Our target was 2,3-bisphosphoglycerate-dependent phosphoglycerate mutase from Alphaproteobacteria.

Its sequence: MRRLLLLRHAKSEHPAGTADHDRPLNPRGQEAAPRMGAYLAEAGLRPDYVLVSSARRTLETWEGARGPLGGNPGETAHALYEAMAPQILDVIQGAPDNAGTLLVVGHNPGLQDFAVEIVGHGKKADRKRLATQFPTAALAVIDFEAESWSGIAWGTGTLERFVKPKDLDPDADLD

The starting 66-residue minibinder: QYSLSPEQMAKLLEYMPIYIEYQARRRGRGTGLLDPNDPEVQRKLREFIRLKDDLQDILEDRFYDR

Computed backbone of the complex, before any changes:
Amino acid sequence: MRRLLLLRHAKSEHPAGTADHDRPLNPRGQEAAPRMGAYLAEAGLRPDYVLVSSARRTLETWEGARGPLGGNPGETAHALYEAMAPQILDVIQGAPDNAGTLLVVGHNPGLQDFAVEIVGHGKKADRKRLATQFPTAALAVIDFEAESWSGIAWGTGTLERFVKPKDLDPDADLD
Amino acid sequence: QYSLSPEQMAKLLEYMPIYIEYQARRRGRGTGLLDPNDPEVQRKLREFIRLKDDLQDILEDRFYDR
Repeated sequence: MRRLLLLRHAKSEHPAGTADHDRPLNPRGQEAAPRMGAYLAEAGLRPDYVLVSSARRTLETWEGARGPLGGNPGETAHALYEAMAPQILDVIQGAPDNAGTLLVVGHNPGLQDFAVEIVGHGKKADRKRLATQFPTAALAVIDFEAESWSGIAWGTGTLERFVKPKDLDPDADLD
Repeated sequence: QYSLSPEQMAKLLEYMPIYIEYQARRRGRGTGLLDPNDPEVQRKLREFIRLKDDLQDILEDRFYDR
């Protein structure tokens, strides 16, 4: 079994005169990233290998999340920036085969499109939530019976869970 | 609060048919009129992708009610 973790970057800022690639997280994103990192650690969802888009907002998302997960800075993959679903698959298929759990930190619409297209199994409610919205800092957990990352294919993943940052916010749940 | 400018919205709408055709082509349903290797097509797809990412983020703020 191979486990894929898909994390969309946390909410970002638009400072004047800043190129898209260089946009940082905003204050909400800076708070959400460590919350998702703590969730990953508590849930036992610890990546063996991490691929992060080169964009500042994706790098800052992983920087905020990685402490409880052993602090691995990950590998920067520029190919994940502005990637569509086929490019995301290509990047994942090049991951080391000794990685049992792979984390990808990327962007929409490509990340959501990839997740919807790679998943062929799972609870209908979770698959509907994923297809409806993949918000910033949300996490998809997808399992494969593949023997290698190069062997994963469209429609072969099982969606094990889909977690939005507001699912973890106790104040939102109490409202 | 950030929102797309009128110029950015105009580009999103202008480039949307290119994105739709690209996606249809991947699924075997395209018209065949799109050259996915054309540098201008690639530039427009990239710009659309950036704008769509931003729009989705903006919409999650505007319609967040849970």

Every structure here was modelled, so please take each effect on binding as a prediction rather than a measurement.

The first candidate carried Tyr2→Arg, in a binder loop where tyrosine rested against the target's His14. Bearing this mutation, the binder was predicted to bind about as strongly as the starting design, which remained the current lead. Arginine kept that contact and added a hydrogen bond to His14, but its positive charge lay near the target's Arg23, perhaps cancelling any benefit.

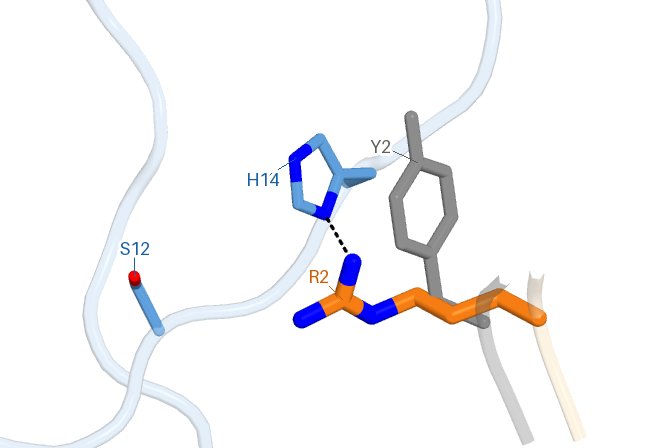
Tyr2→Arg beside target Ser12 and His14, with the old side chain gray, the new one orange and target residues blue. In every panel, a dashed line is a polar contact in that particular model; a bond that most other predictions lack is treated as absent in the text.

Next came Arg50→Asn, in the binder's second helix, where arginine lay against the target's Asp20 and formed a salt bridge with its Glu82. Against the target, this form was predicted to perform far worse than the current lead. No reliable bound arrangement emerged, so we could not tell whether losing arginine or introducing asparagine was responsible.

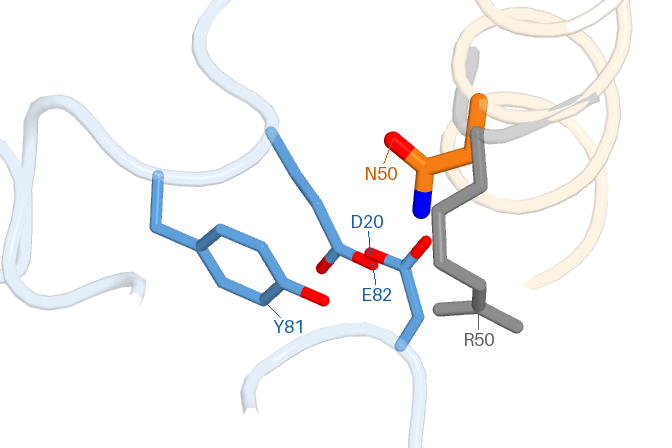
Arg50→Asn laid onto the earlier design's pose, with target Asp20, Tyr81 and Glu82.

In the first helix, Arg27→Val replaced a residue that paired with the target's Glu117. Predicted affinity showed no real departure from the current lead. Valine made no lasting contact, while the binder's Tyr64 picked up the target's Gln133 and Lys166. The salt bridge was apparently dispensable, perhaps because the binder's Arg26 also paired with Glu117.

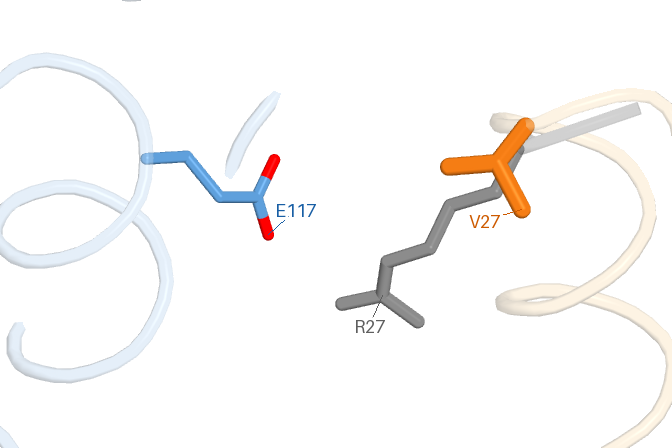
Arg27→Val with target Glu117.

Arg26→Asn and Asp57→Tyr arrived together. Arg26 had touched the target's Pro86 as well as Glu117, and Asp57, on the second helix, had held the target's Lys11 through a salt bridge and a backbone hydrogen bond. Under these mutations, modelled binding was far worse, with no trustworthy placement of the binder. Lost charge pairing or tyrosine's bulk could have been responsible, but neither mutation was tested alone.

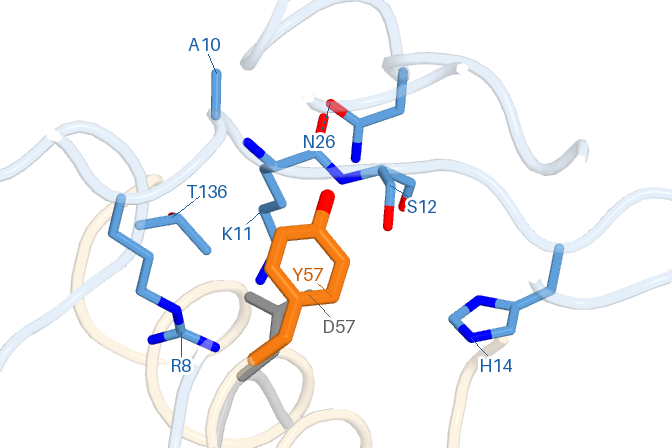
Asp57→Tyr laid onto the earlier design's pose, with target Arg8, Ala10, Lys11, Ser12, His14, Asn26 and Thr136.

Tyr2→Arg, beside the target's His14, then returned with Tyr64→Phe, at a loop position that only grazed the target's Lys166 and Ala172. Bearing both, the binder was expected to bind with essentially unchanged strength. Arg2 again sat against His14 and near the like charge of target Arg23, while Phe64 merely brushed Lys166, suggesting that the hydroxyl of Tyr64 mattered little.

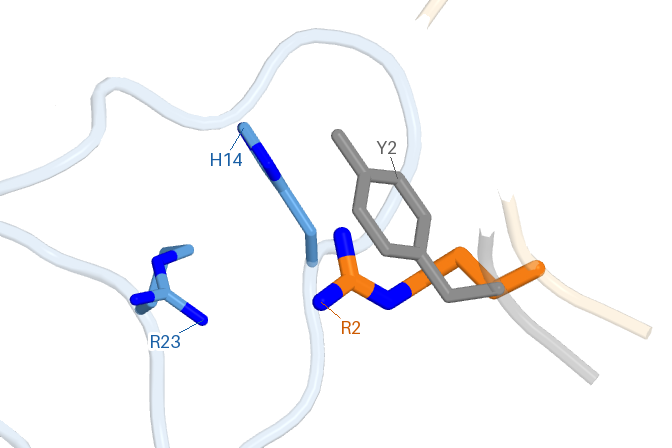
Tyr2→Arg with target His14 and Arg23.

Arg66→Tyr changed the binder's C-terminal residue, which had no stable contact with the target. This form performed on a par with the current lead in the prediction. Tyrosine found no partner either, so trading a charge for an aromatic ring probably left the interface undisturbed.

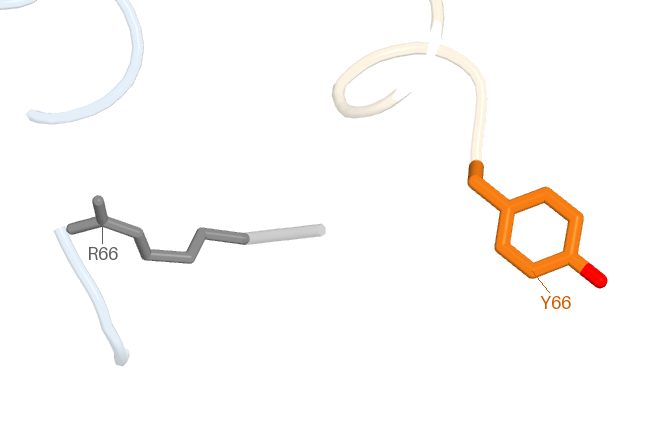
Arg66→Tyr, with the old binder laid onto the new pose and no target residue close enough to draw.

Tyr2→Glu put an acid in place of the ring that leaned on the target's His14. Computed affinity stayed about level with the current lead. Glutamate had no persistent contact with the target, which suggested that the packing against His14 contributed little.

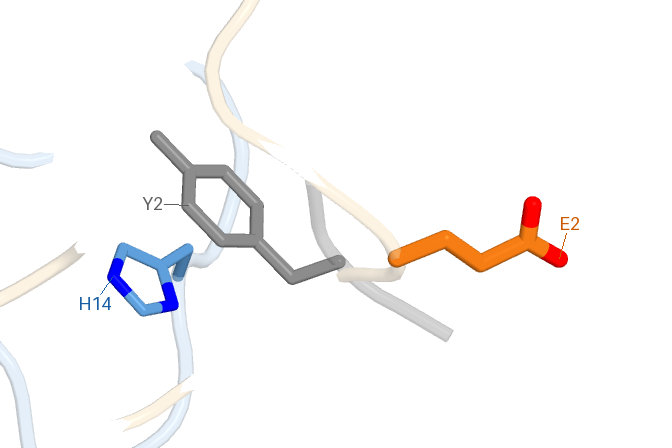
Tyr2→Glu with target His14.

The next candidate combined Arg46→Lys and Asp53→Val in the second helix. Arg46 had formed a salt bridge with the target's Glu82, while Asp53 had bridged the target's Arg8 and Arg57 and touched its Asn108. Under this pair, predicted binding was far worse, and no dependable complex was obtained. Lysine preserved a charge, whereas valine could offer those target arginines none, making Asp53→Val the likelier cause, though it was not isolated.

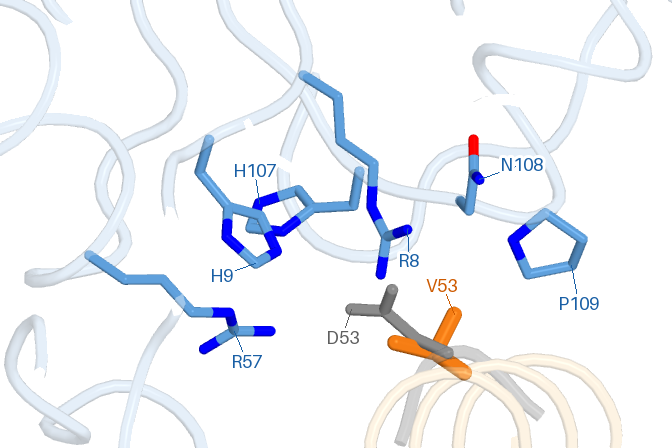
Asp53→Val with target Arg8, His9, Arg57, His107, Asn108 and Pro109.

Arg66→Gln revisited the binder's tail, where arginine had no regular partner. With glutamine there, the binder was predicted to hold the target about as tightly as before. The new side chain also stayed unengaged, consistent with a position outside the interface.

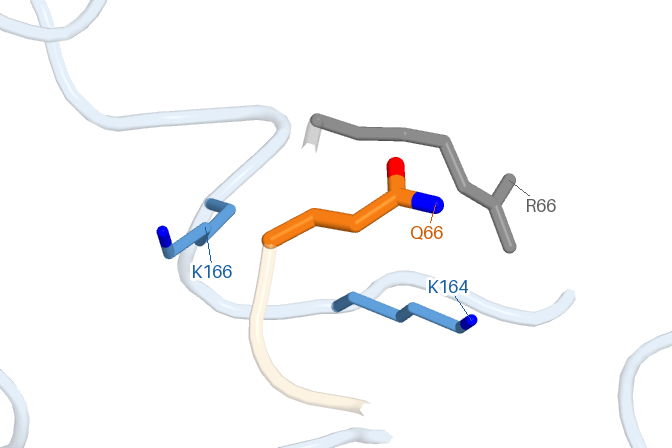
Arg66→Gln with target Lys164 and Lys166.

Arg46→Ile and Arg50→Met exchanged the arginines paired with the target's Glu82 for hydrophobic residues. Against the target, this form was computed to fare far worse than the current lead. Its position was too uncertain to read contacts from, but leaving an acidic patch with only nonpolar partners was plausibly costly.

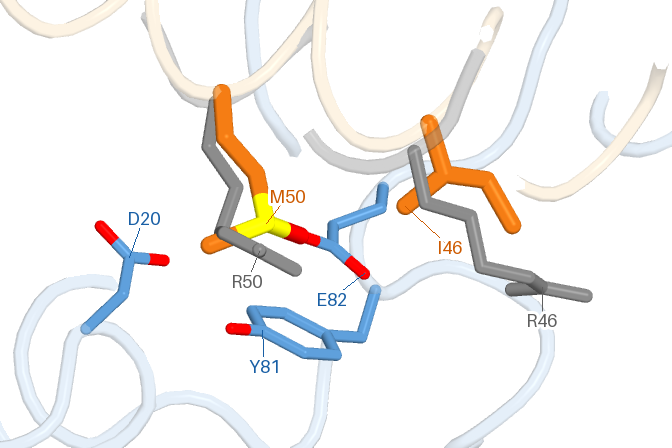
Arg50→Met and Arg46→Ile with target Asp20, Tyr81 and Glu82.

Arg46→Tyr came with Lys52→Thr, altering a partner of the target's Glu82 and a second-helix lysine that lay against the target's Pro109. Predicted affinity declined steeply from the current lead, and the binder found no convincing pose. Threonine, being short and branched, might have lost the proline contact or weakened the helix, but the two mutations could not be judged separately.

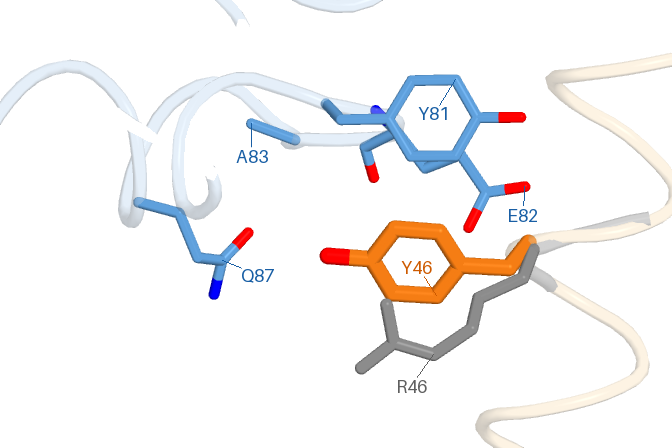
Arg46→Tyr laid onto the earlier design's pose, with target Tyr81, Glu82, Ala83 and Gln87.

Gln56→Phe replaced a second-helix amide that hydrogen-bonded to the target's Asn108. Under this mutation, binding was expected to be far worse. There was no credible complex to inspect, but a phenyl ring could not have kept that hydrogen bond and may have been too bulky for the site.

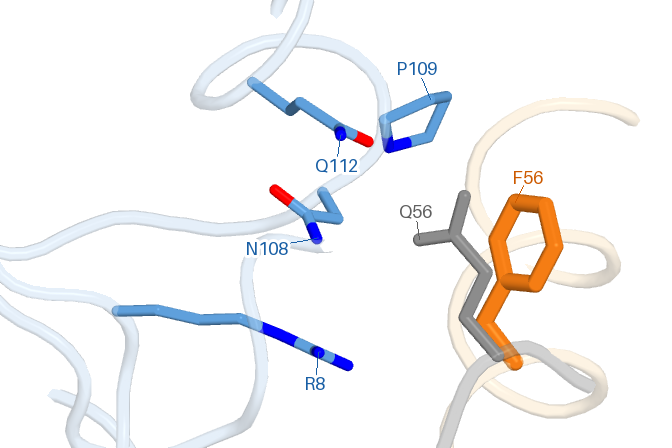
Gln56→Phe with target Arg8, Asn108, Pro109 and Gln112.

Still on the starting design, Arg50→Ser shortened the side chain that met the target's Asp20 and Glu82. Bearing serine, the binder was predicted to bind more strongly, and it became the current lead. Ser50 touched both acids and hydrogen-bonded to Glu82. Elsewhere, the binder's Asp53 gained packing against target His9 and a hydrogen bond to target His107, and its Tyr2 reached target Glu13. So the salt bridge at position 50 was not essential. A very small hydroxyl side chain may have let the helix settle in a way that asparagine did not.

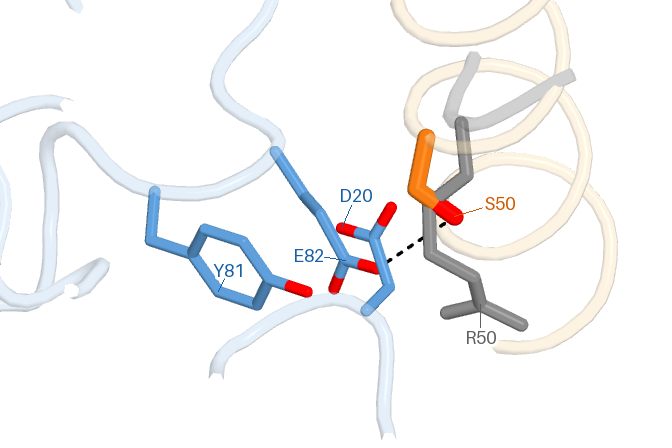
Arg50→Ser with target Asp20, Tyr81 and Glu82.

On that background came Asp54→Leu and Asp57→Glu. Asp54 had bonded to the target's His14 and Arg23 while sitting near its negatively charged Asp20, and Asp57 had engaged the target's Lys11, Ser12 and Thr136. This form was predicted to outperform the current lead, and both mutations were carried forward. Leu54 rested against His14, while Glu57 took over the salt bridge to Arg23, hydrogen-bonded to Ser12 and touched target His9 and Thr136. The binder's Asp65 also paired with target Arg28. Together, the mutations may have relieved repulsion from Asp20 while keeping Arg23 satisfied.

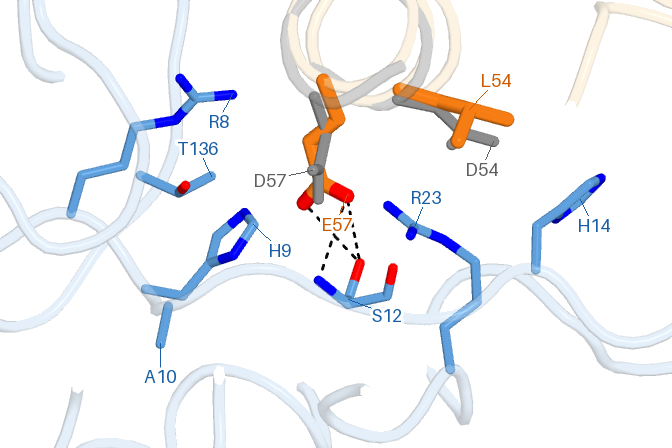
Asp57→Glu and Asp54→Leu with target residues including His9, Ser12, His14, Arg23 and Thr136.

Gln56→Trp changed the residue hydrogen-bonded to the target's Asn108. Modelled affinity fell below that of the current lead. Tryptophan made no sustained contact, and the binder's Asp53 lost hydrogen bonds to target Arg8, His107 and Asn108. As with phenylalanine, a large ring seemed a poor fit, here perhaps unsettling the neighbouring polar network too.

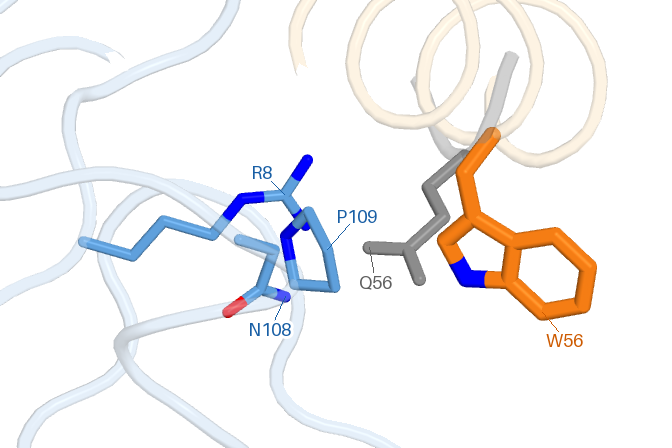
Gln56→Trp with target Arg8, Asn108 and Pro109.

Then came Arg46→Phe with Ile49→Val. By now Arg46 simply lay against the target's Glu82, without a salt bridge, and Ile49, one helical turn along, touched the target's Glu82, Met84 and Pro109. Under these mutations, predicted binding was essentially unaffected, and neither was kept. Both new residues retained those partners, suggesting that position 46 needed no charge in this setting.

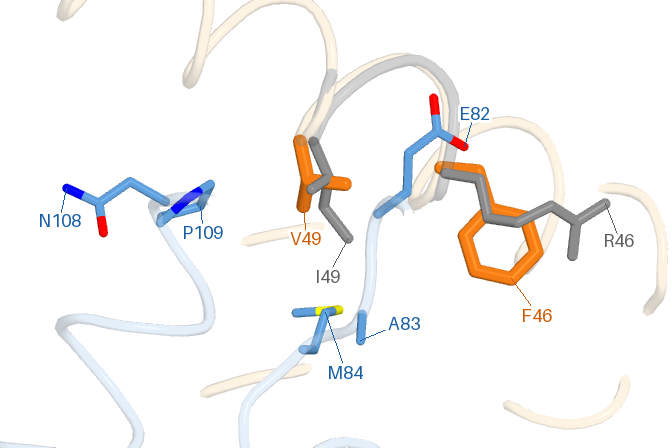
Ile49→Val and Arg46→Phe with target Glu82, Ala83, Met84, Asn108 and Pro109.

Ile49→Ala trimmed that same isoleucine further, alongside Arg62→Ile at a second-helix position with no consistent target contact. Bearing both, the binder was expected to bind more strongly, and it became the current lead. Ala49 kept only Glu82, and Ile62 stayed unengaged. However, the binder's Tyr19, Tyr22 and Leu45 gained packing against the target's Pro109, Pro86 and Met84, respectively. Alanine may have made room for those neighbours, although its effect was not separated from that of Arg62→Ile.

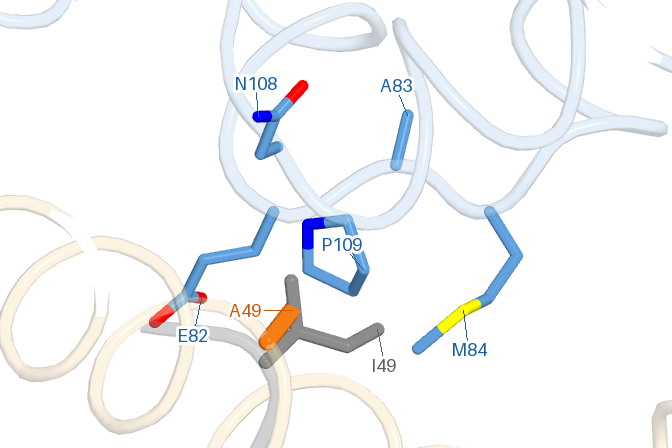
Ile49→Ala with target Glu82, Ala83, Met84, Asn108 and Pro109.

Tyr2→Trp was paired with Leu54→Thr. In the current lead, Tyr2 touched the target's Glu13 and His14, and Leu54 touched its His14 and Arg23. Against the target, this form was predicted to perform about equally, and it was not adopted. Trp2 extended its packing to Arg23, while Thr54 traded packing for a hydrogen bond to that arginine. The changes may have been individually neutral or may have offset each other.

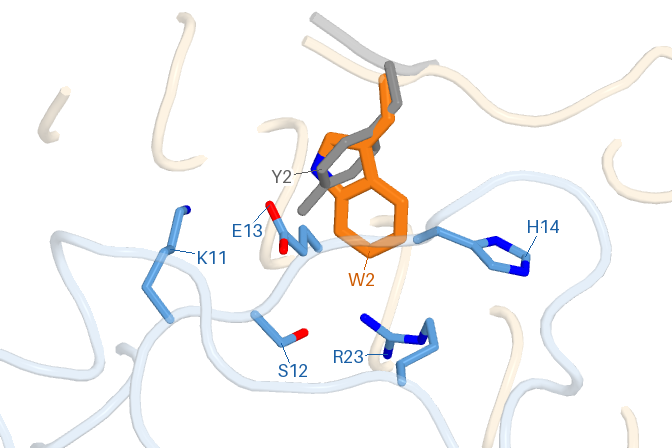
Tyr2→Trp with target Lys11, Ser12, Glu13, His14 and Arg23.

The best design overall therefore carried Ile49→Ala, Arg50→Ser, Asp54→Leu, Asp57→Glu and Arg62→Ile. It was predicted to bind far better than the starting design, with a confidently modelled interface.

Its sequence: QYSLSPEQMAKLLEYMPIYIEYQARRRGRGTGLLDPNDPEVQRKLREFASLKDLLQEILEDIFYDR

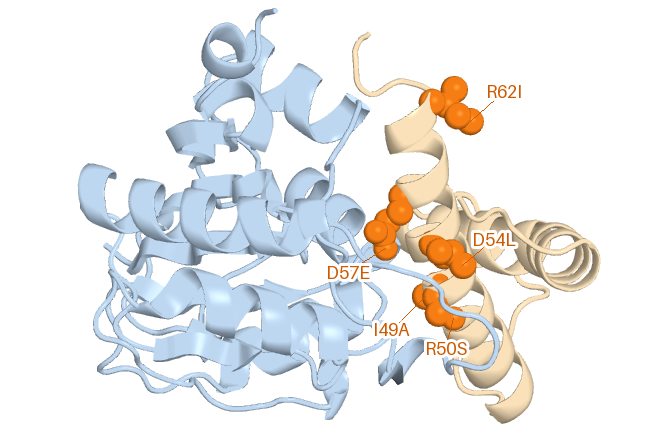
The whole final complex, with the target pale blue, the binder pale orange and side chains that differ from the start as orange spheres.

So what did this target want from a binder? The predictions favored acids along the second helix, facing the target's basic residues: Asp53 against Arg8 and Arg57, Glu57 against Arg23, Glu60 against Arg8 and Lys11, and Asp61 against Lys11 and Arg28. Near the target's Asp20 and Glu82, they favored a small, hydrogen-bonding serine at binder position 50 and, alongside Glu57, an uncharged residue at 54. The preferred design also had alanine at 49, with Tyr19, Tyr22 and Leu45 covering the target's hydrophobic Met84, Pro86 and Pro109. Binder Tyr19 and Gln23 supplied hydrogen bonds to target Asp113, and binder Arg26 paired with target Glu117.

Binder positions 2, 27, 64 and 66 tolerated the mutations tried. The predictions argued against asparagine at 50 and against large aromatic rings at 56, where glutamine suited the target's Asn108. Less certainly, since these mutations came in pairs, they also disfavored valine at 53, asparagine at 26 with tyrosine at 57, tyrosine at 46 with threonine at 52, and making both 46 and 50 hydrophobic.